Designing a nanobody against a surface-adhesin E family protein

The target is a surface-adhesin E family protein from the Burkholderia cepacia complex.

Target sequence: MSLLSMACLAEGQELFQLSNSGQQQRYLDVDSVKRLEDEQVDFAIRQISSRGYRPATASERVAISATEYVVDCRRNRWKSVKIRYITDEGKDVGHADVPAPDRTWNDIAPGGELETVRNKLCATG

Starting nanobody, numbered sequentially rather than by an antibody scheme: QVQLQESGGGLVQAGGSLRLSCAASERISRFSNFGWFRQGPGKEREFAAAIFIIDGGTYYADSVKGRFTISRDNDKNTVYLQMNSLKPDDTAVYYCAANRQFEHDQFDQEEEYDYWGQGTQVTVSS

Here is the predicted structure of the unmutated complex.
């Protein structure tokens, strides 16, 4: 049993892996899923980076971010809402909000990870 | 079909300045980040600067820190690279690149960029 697996279980979050490029891992945060009106779904994707970095709006270097998205299941599109920055100890150290005029819809690309999320969250069969 | 078009390159004497522009065919708010890469004669293409659109964070290669500034103008759908105190070693073709996925911490890896311009030549004479 790895220490990383024990730490994830201790935090109580259910995560679904979307990608692993060796330098970063991306997960759908299953516990974050909220179903909205008009066939839309709000959720977070967590990114874990092996290098770490310091965003302009974070007070410390971070290894983890959580980005909030909305997927429109009916029209097959997505948008981003905000991002939170988290240290490897789990401390919330900053955020940035996408300004309302910039929360525009993007088509979901075939073969991308948002297609995987749409397939998981929009199809209940 | 996203198009990125660089402009502002040219010939300048050492110690001079240039400002490069990267015009996007869409609102830049639809991208997560923009980067500038450069390829000098006989060299591999290398990272110069990046900007994350959502939070305005900027990042620079060590070789250009303090001399180059990346910025944006959302109303004009344009990203800029202000280059000051230019040296002959800055001679290169400069490329604008962009990603659509949010939160790339691999901003200095050219393989992570989905869209590329055709490049603009900067030549710094001694």
């Amino acid at each position: 049993m790895s220490l990383l697996s024990m730490a994830c279980l201790a935090e109580g979050q259910e995560l679904f892996q979307l990608s692993n490029s060796g330098q970063q891992q991306r997960y759908l945060d299953v516990d974050s899923v909220k179903r909205l009106e008009d066939e839309q779904v709000d959720f977070a994707i967590r990114q874990i980076s092996s290098r770490g970095y310091r965003p302009a709006t974070a007070s410390e270097r971070v290894a983890i971010s959580a980005t909030e998205y909305v997927v429109d299941c009916r029209r097959n599109r997505w948008k981003s809402v905000k991002i939170r920055y988290i240290t490897d100890e789990g401390k919330d150290v900053g955020h940035a909000d996408v300004p309302a005029p910039d929360r525009t819809w993007n088509d979901i690309a075939p073969g991308g990870e948002l297609e995987t999320v749409r397939n998981k969250l929009c199809a209940t069969g | 079909q996203v198009q990125l078009q660089e402009s502002g390159g040219g010939l300048v004497q050492a110690g001079g300045s240039l400002r490069l522009s990267c015009a996007a065919s869409e609102r830049i708010s639809r991208f997560s980040n923009f980067g500038w890469f450069r390829q000098g004669p006989g060299k591999e293409r290398e990272f110069a600067a990046a900007i994350f659109i959502i939070d305005g964070g900027t990042y620079y290669a060590d070789s250009v820190k303090g001399r180059f500034t990346i910025s944006r103008d959302n109303d004009k759908n344009t990203v800029y690279l202000q280059m000051n105190s230019l040296k002959p070693d800055d001679t290169a073709v400069y490329y604008c690149a962009a990603n659509r996925q949010f939160e790339h911490d691999q901003f200095d890896q050219e393989e992570e960029y989905d869209y590329w311009g055709q490049g603009t030549q900067v030549t710094v004479s001694s």

Every structure and outcome here is a computer prediction, with nothing measured in a laboratory.

Q: Which word fits the p.Arg27Lys variant's predicted binding: stronger or weaker?

A: Neither; about equal. This CDR1 substitution keeps the positive charge, and the nanobody cannot be placed reliably on the target with either residue. The starting design remains the reference, the best design so far.

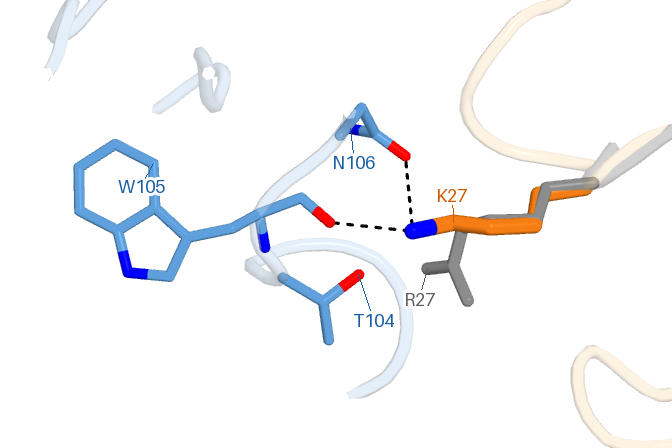
The p.Arg27Lys site in superposed binders, with the old side chain gray, the new one orange, and target Thr104, Trp105 and Asn106 blue. Dashes in these pictures mark polar contacts in a single prediction; a bond that most other predictions lack is treated as absent in the text.

Q: Say we engineer p.Gly57Ser into the binder. Gain, loss, or no real change in predicted binding?

A: Gain. The nanobody now takes a defined position, with Ser57 in CDR2 hydrogen-bonding to the backbone of target Ala56. A small hydroxyl side chain plausibly suits this target loop, where glycine has no side chain to offer. This variant becomes the reference.

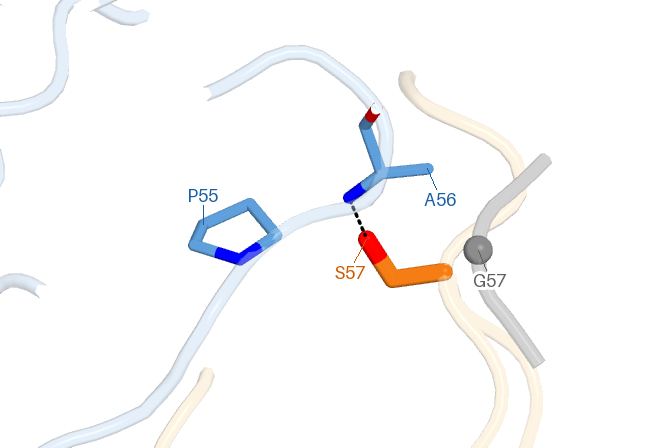
The p.Gly57Ser site with target Pro55 and Ala56.

Q: Does p.Gly56Glu with p.Ser57Gly leave predicted binding unchanged?

A: No, it goes down. Binder position 57 loses its hydrogen bond to target Ala56, and position 56 no longer grazes that residue, although binder His104 gains contact with target Ile83. Undoing the serine probably contributes, but the glutamate's effect cannot be separated.

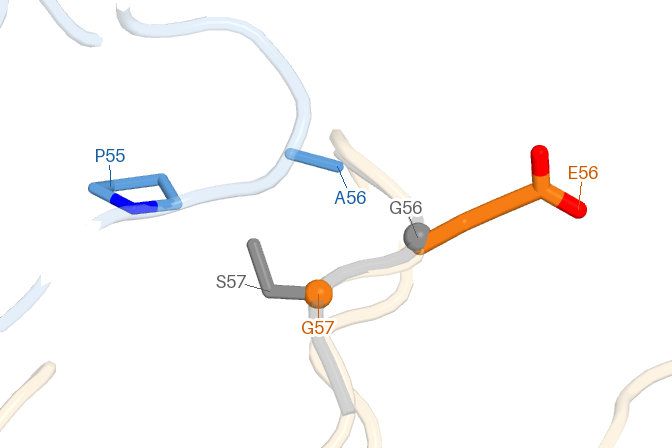
The p.Gly56Glu and p.Ser57Gly sites with target Pro55 and Ala56.

Q: Is the p.Gln101Pro variant's modelled binding stronger or weaker?

A: Much weaker. Gln101 in the binder's CDR3 hydrogen-bonds to Glu113 and rests against Leu114, both in a target helix. With proline, no dependable binding arrangement emerges. Proline cannot donate a hydrogen bond and may also distort the loop.

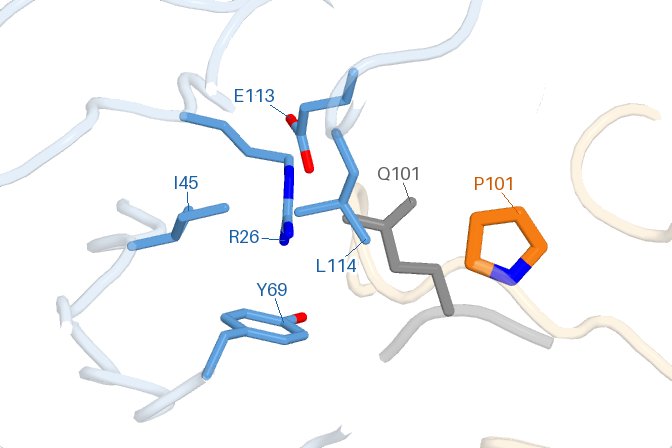
The p.Gln101Pro variant overlaid on the reference, with target Tyr69, Glu113 and Leu114.

Q: Suppose the binder carries p.Ser29Arg. Is the prediction a gain, a loss, or no real change in binding?

A: Loss. Ser29 in CDR1 hydrogen-bonds to target Asp102. Arginine forms a salt bridge there instead, but neighboring binder Arg30 loses its hydrogen bonds to target Asn106 and the Trp105 backbone. The longer side chain may unsettle its neighbor despite the matching charge.

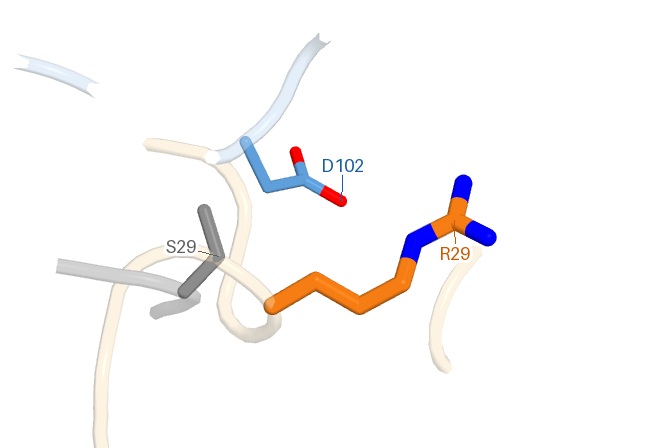
The p.Ser29Arg site with target Asp102.

Q: Does p.Ser57Ile leave computed binding unchanged?

A: No, it falls sharply. The serine's hydrogen bond to target Ala56 goes, and the nanobody's placement becomes uncertain. Isoleucine is bulkier and has no hydroxyl, which suggests that this spot prefers something small and polar.

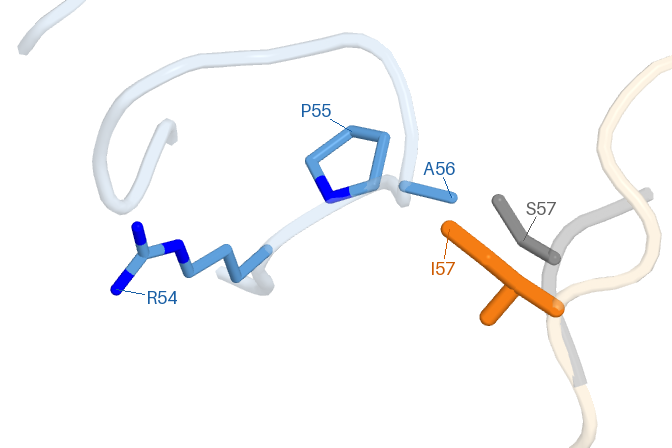
The p.Ser57Ile site with target Arg54, Pro55 and Ala56.

Q: Pick the word for predicted binding with p.Ile53Val and p.Glu103Asn: stronger or weaker?

A: Much stronger. Binder position 53 has no lasting target contact before or after. In CDR3, Glu103 brushes target Gln24, Arg26 and Gln47, while Asn103 brushes only Gln47. Binder His104 gains packing against target Gln47 and a hydrogen bond to target Tyr53. Binder Asp55 switches its hydrogen bond from target Tyr85 to Thr57, and the binder's Phe102 backbone lets go of target Arg26.

The loops may settle better, but these contacts do not clearly explain so large a gain, and neither substitution can be credited alone. Both enter the reference.

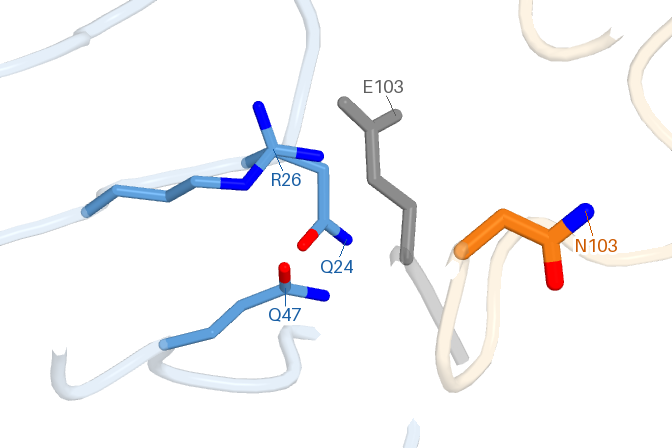
The p.Glu103Asn site with target Gln24, Arg26 and Gln47.

Q: Say we introduce p.Phe102Leu and p.Gln106Tyr. Gain, loss, or no real change in modelled binding?

A: A large loss. Binder Leu102 lies against target Ile83, as phenylalanine does. Binder Gln106 rests on target Gln24, whereas tyrosine also reaches target Gln23 and Arg51 and hydrogen-bonds to the backbone of both glutamines. Meanwhile, packing disappears between binder Arg30 and target Thr104, and between binder His104 and target Gln47. This pair alone cannot show which substitution is responsible.

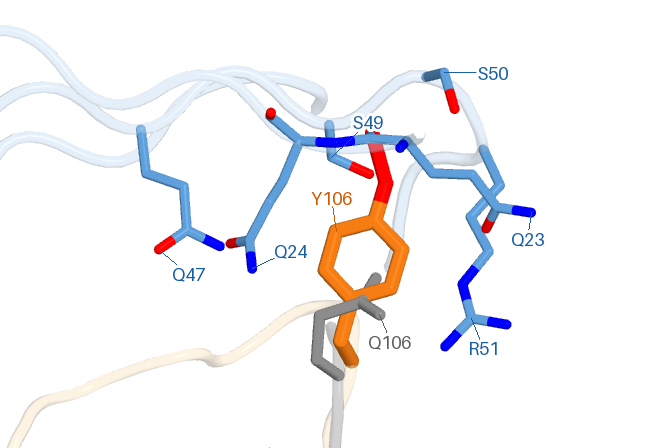
The p.Gln106Tyr site with target Gln23, Gln24 and Arg51.

Q: Does p.Gln101Pro leave the current reference's predicted binding unchanged?

A: No, it drops steeply. Here binder Gln101 sits against target Trp78 and Leu114 and hydrogen-bonds to target Glu113. Proline again leaves no reliable placement, which supports an anchoring role for the glutamine.

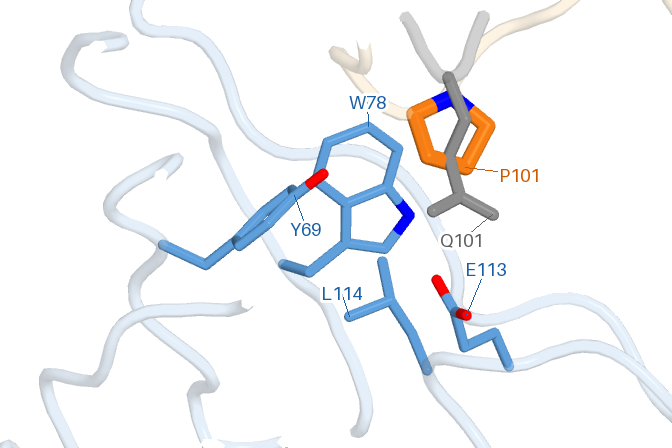
The p.Gln101Pro site with target Tyr69, Trp78, Glu113 and Leu114.

Q: With p.Arg30Gly and p.Gln106Tyr, is expected binding stronger or weaker?

A: Much weaker. Binder Arg30 lies against target Thr104 and hydrogen-bonds to it, while glycine offers only a backbone hydrogen bond to target Asn106. Binder Tyr106 trades target Gln24 for Gln23, Ser50 and Arg51. Binder Ser29 also changes partners, and binder Ile54 leaves target Ala96 and Asp97, suggesting a broad shift in the fit.

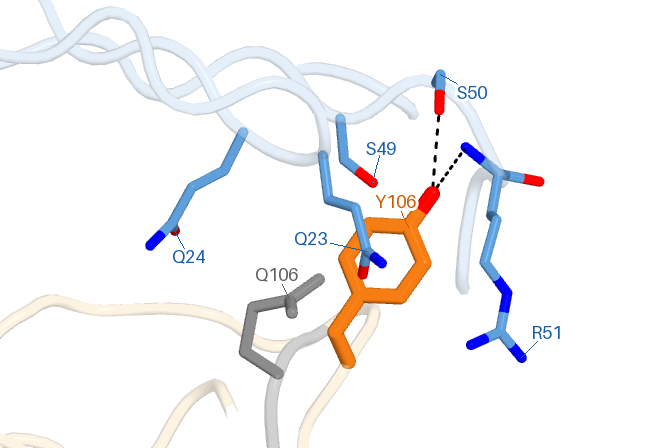
The p.Gln106Tyr site with target Gln23, Gln24, Ser50 and Arg51.

Q: Suppose we combine p.Gln106Tyr and p.Gln109Glu. Gain, loss, or no real change in predicted binding?

A: A large loss. Binder Tyr106 hydrogen-bonds to the backbone of target Gln23 and Gln24, while binder His104 loses its contacts with target Gln47 and Tyr53. Binder position 109 goes only from no stable contact to grazing target Gln23, so tyrosine is the likelier cause.

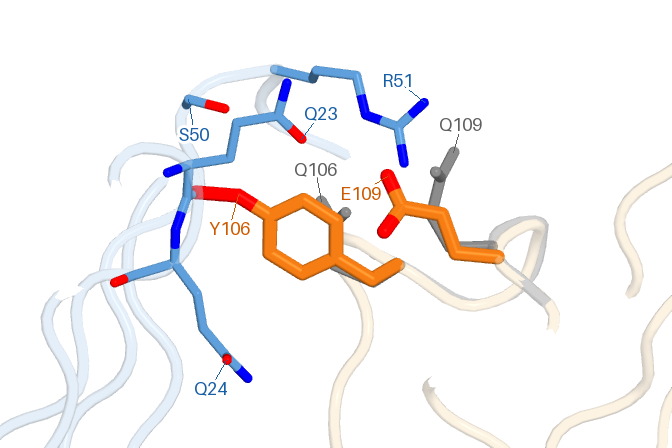
The p.Gln106Tyr and p.Gln109Glu sites with target Gln23, Gln24, Ser50 and Arg51.

Q: Does p.Gln106Tyr alone leave modelled binding unchanged?

A: No, it goes far down, so tyrosine is enough to do the damage. It keeps the packing against target Gln24 and adds hydrogen bonds to the target backbone there. However, binder Gln101 comes off target Trp78, binder His104 off target Gln47, and binder Asp55 off target Thr57. Accommodating the ring may displace the rest of the interface, so extra local contacts need not mean a better design.

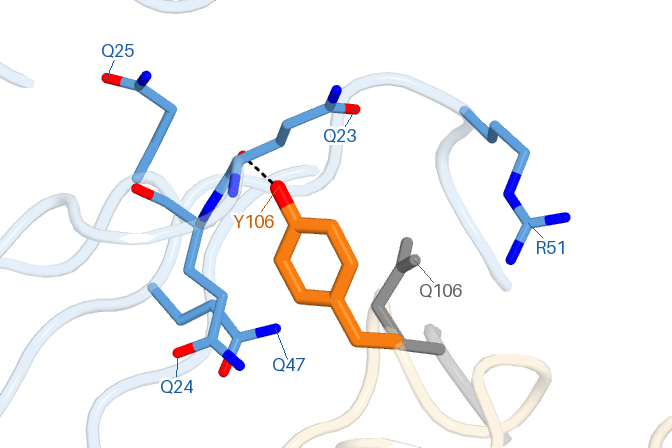
The p.Gln106Tyr site with target Gln23, Gln24, Gln47 and Arg51.

Q: Which describes predicted binding with p.Gln101Pro and p.Gln106Tyr: stronger or weaker?

A: Much weaker. The two binder glutamines contact target Trp78, Glu113, Leu114 and Gln24 between them, and replacing both leaves no trustworthy arrangement to inspect. Each substitution is harmful alone, and neither rescues the other.

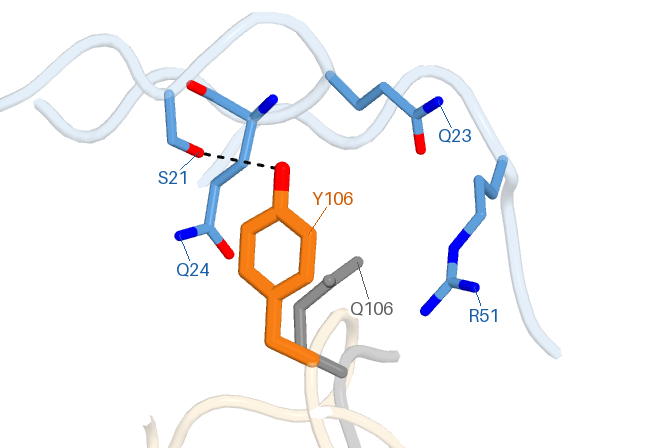
The p.Gln106Tyr site with target Ser21, Gln23, Gln24 and Arg51.

Q: Say we build in p.Arg30Gly and p.Gln101Pro. Gain, loss, or no real change in computed binding?

A: Loss. Binder Gly30 gives up target Thr104 and only skims target Trp78 and Asn106, while binder Pro101 keeps none of glutamine's contacts. Binder Ser29 also leaves target Asp102. The contacts do not explain why the loss is milder than with proline alone.

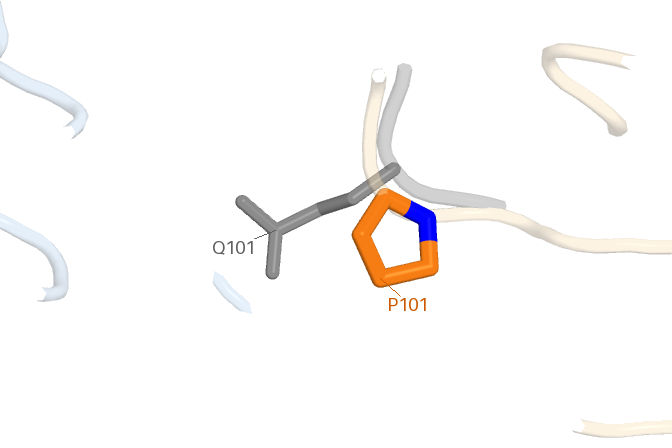
The p.Gln101Pro site, with the reference overlaid on the variant.

Q: Does p.Phe102Leu with p.Asp105Gly leave predicted binding unchanged?

A: No, it goes up. Binder Leu102 keeps target Ile83 and adds target Thr67. Binder Asp105 has a salt bridge to target Arg51, a hydrogen bond to target Ser49 and packing against target Tyr53, all reduced to light touches with glycine. Elsewhere, binder Tyr59 meets target Arg54, binder Gln101 meets target Tyr69, and binder Asp55 hydrogen-bonds to target Tyr85.

Leucine may fit the target strands better, or glycine may relax CDR3, but neither is tested alone. Binder His104 loses its packing against target Gln47 here too, so that change by itself is unlikely to explain the tyrosine results. Both substitutions are kept.

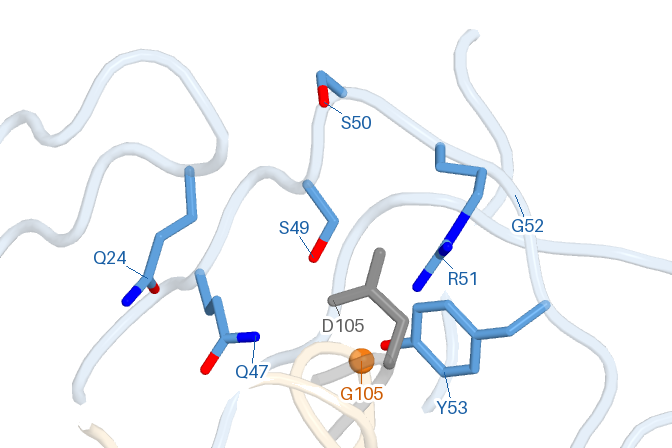
The p.Asp105Gly site with target Gln47, Ser49, Arg51 and Tyr53.

The best design overall carries p.Ile53Val, p.Gly57Ser, p.Phe102Leu, p.Glu103Asn and p.Asp105Gly. It is predicted to bind far better than the starting nanobody, with a confidently modelled interface.

Final sequence: QVQLQESGGGLVQAGGSLRLSCAASERISRFSNFGWFRQGPGKEREFAAAIFVIDGSTYYADSVKGRFTISRDNDKNTVYLQMNSLKPDDTAVYYCAANRQLNHGQFDQEEEYDYWGQGTQVTVSS

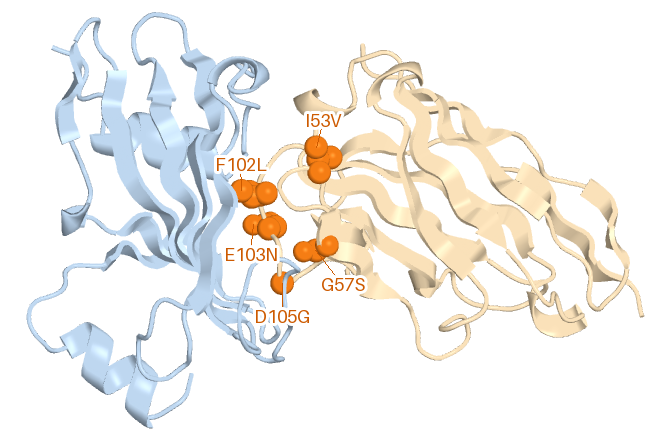
The whole final complex, with the target pale blue, the binder pale orange, and side chains that differ from the start as orange spheres.

Against this target, the predictions favor a CDR3 anchored by Gln101, whose polar tip and carbon stem suit hydrogen bonding to target Tyr69 and Glu113 and packing against target Trp78 and Leu114. They favor hydrophobic binder Leu102 against target Thr67 and Ile83, and neutral binder Asn103 bonded to target Arg26, though these are supported only alongside binder Gly105 and Val53, respectively. Binder His104 lies against target Tyr53, Pro55 and Tyr85, binder Gln106 engages target Gln24 and Ser49, and binder Asp108 pairs with target Arg51.

In CDR2, the predictions favor small, polar Ser57 beside the backbone of target Ala56, supported by hydrophobic Ile54, acidic Asp55 and aromatic Tyr59 on the binder. In CDR1, they favor small Ser29 beside target Asp102 and long, hydrogen-bonding Arg30 at the target loop from Thr104 to Asn106. They disfavor proline at binder position 101, tyrosine at 106, isoleucine or glycine at 57, and arginine at 29, even where the replacement makes attractive contacts of its own.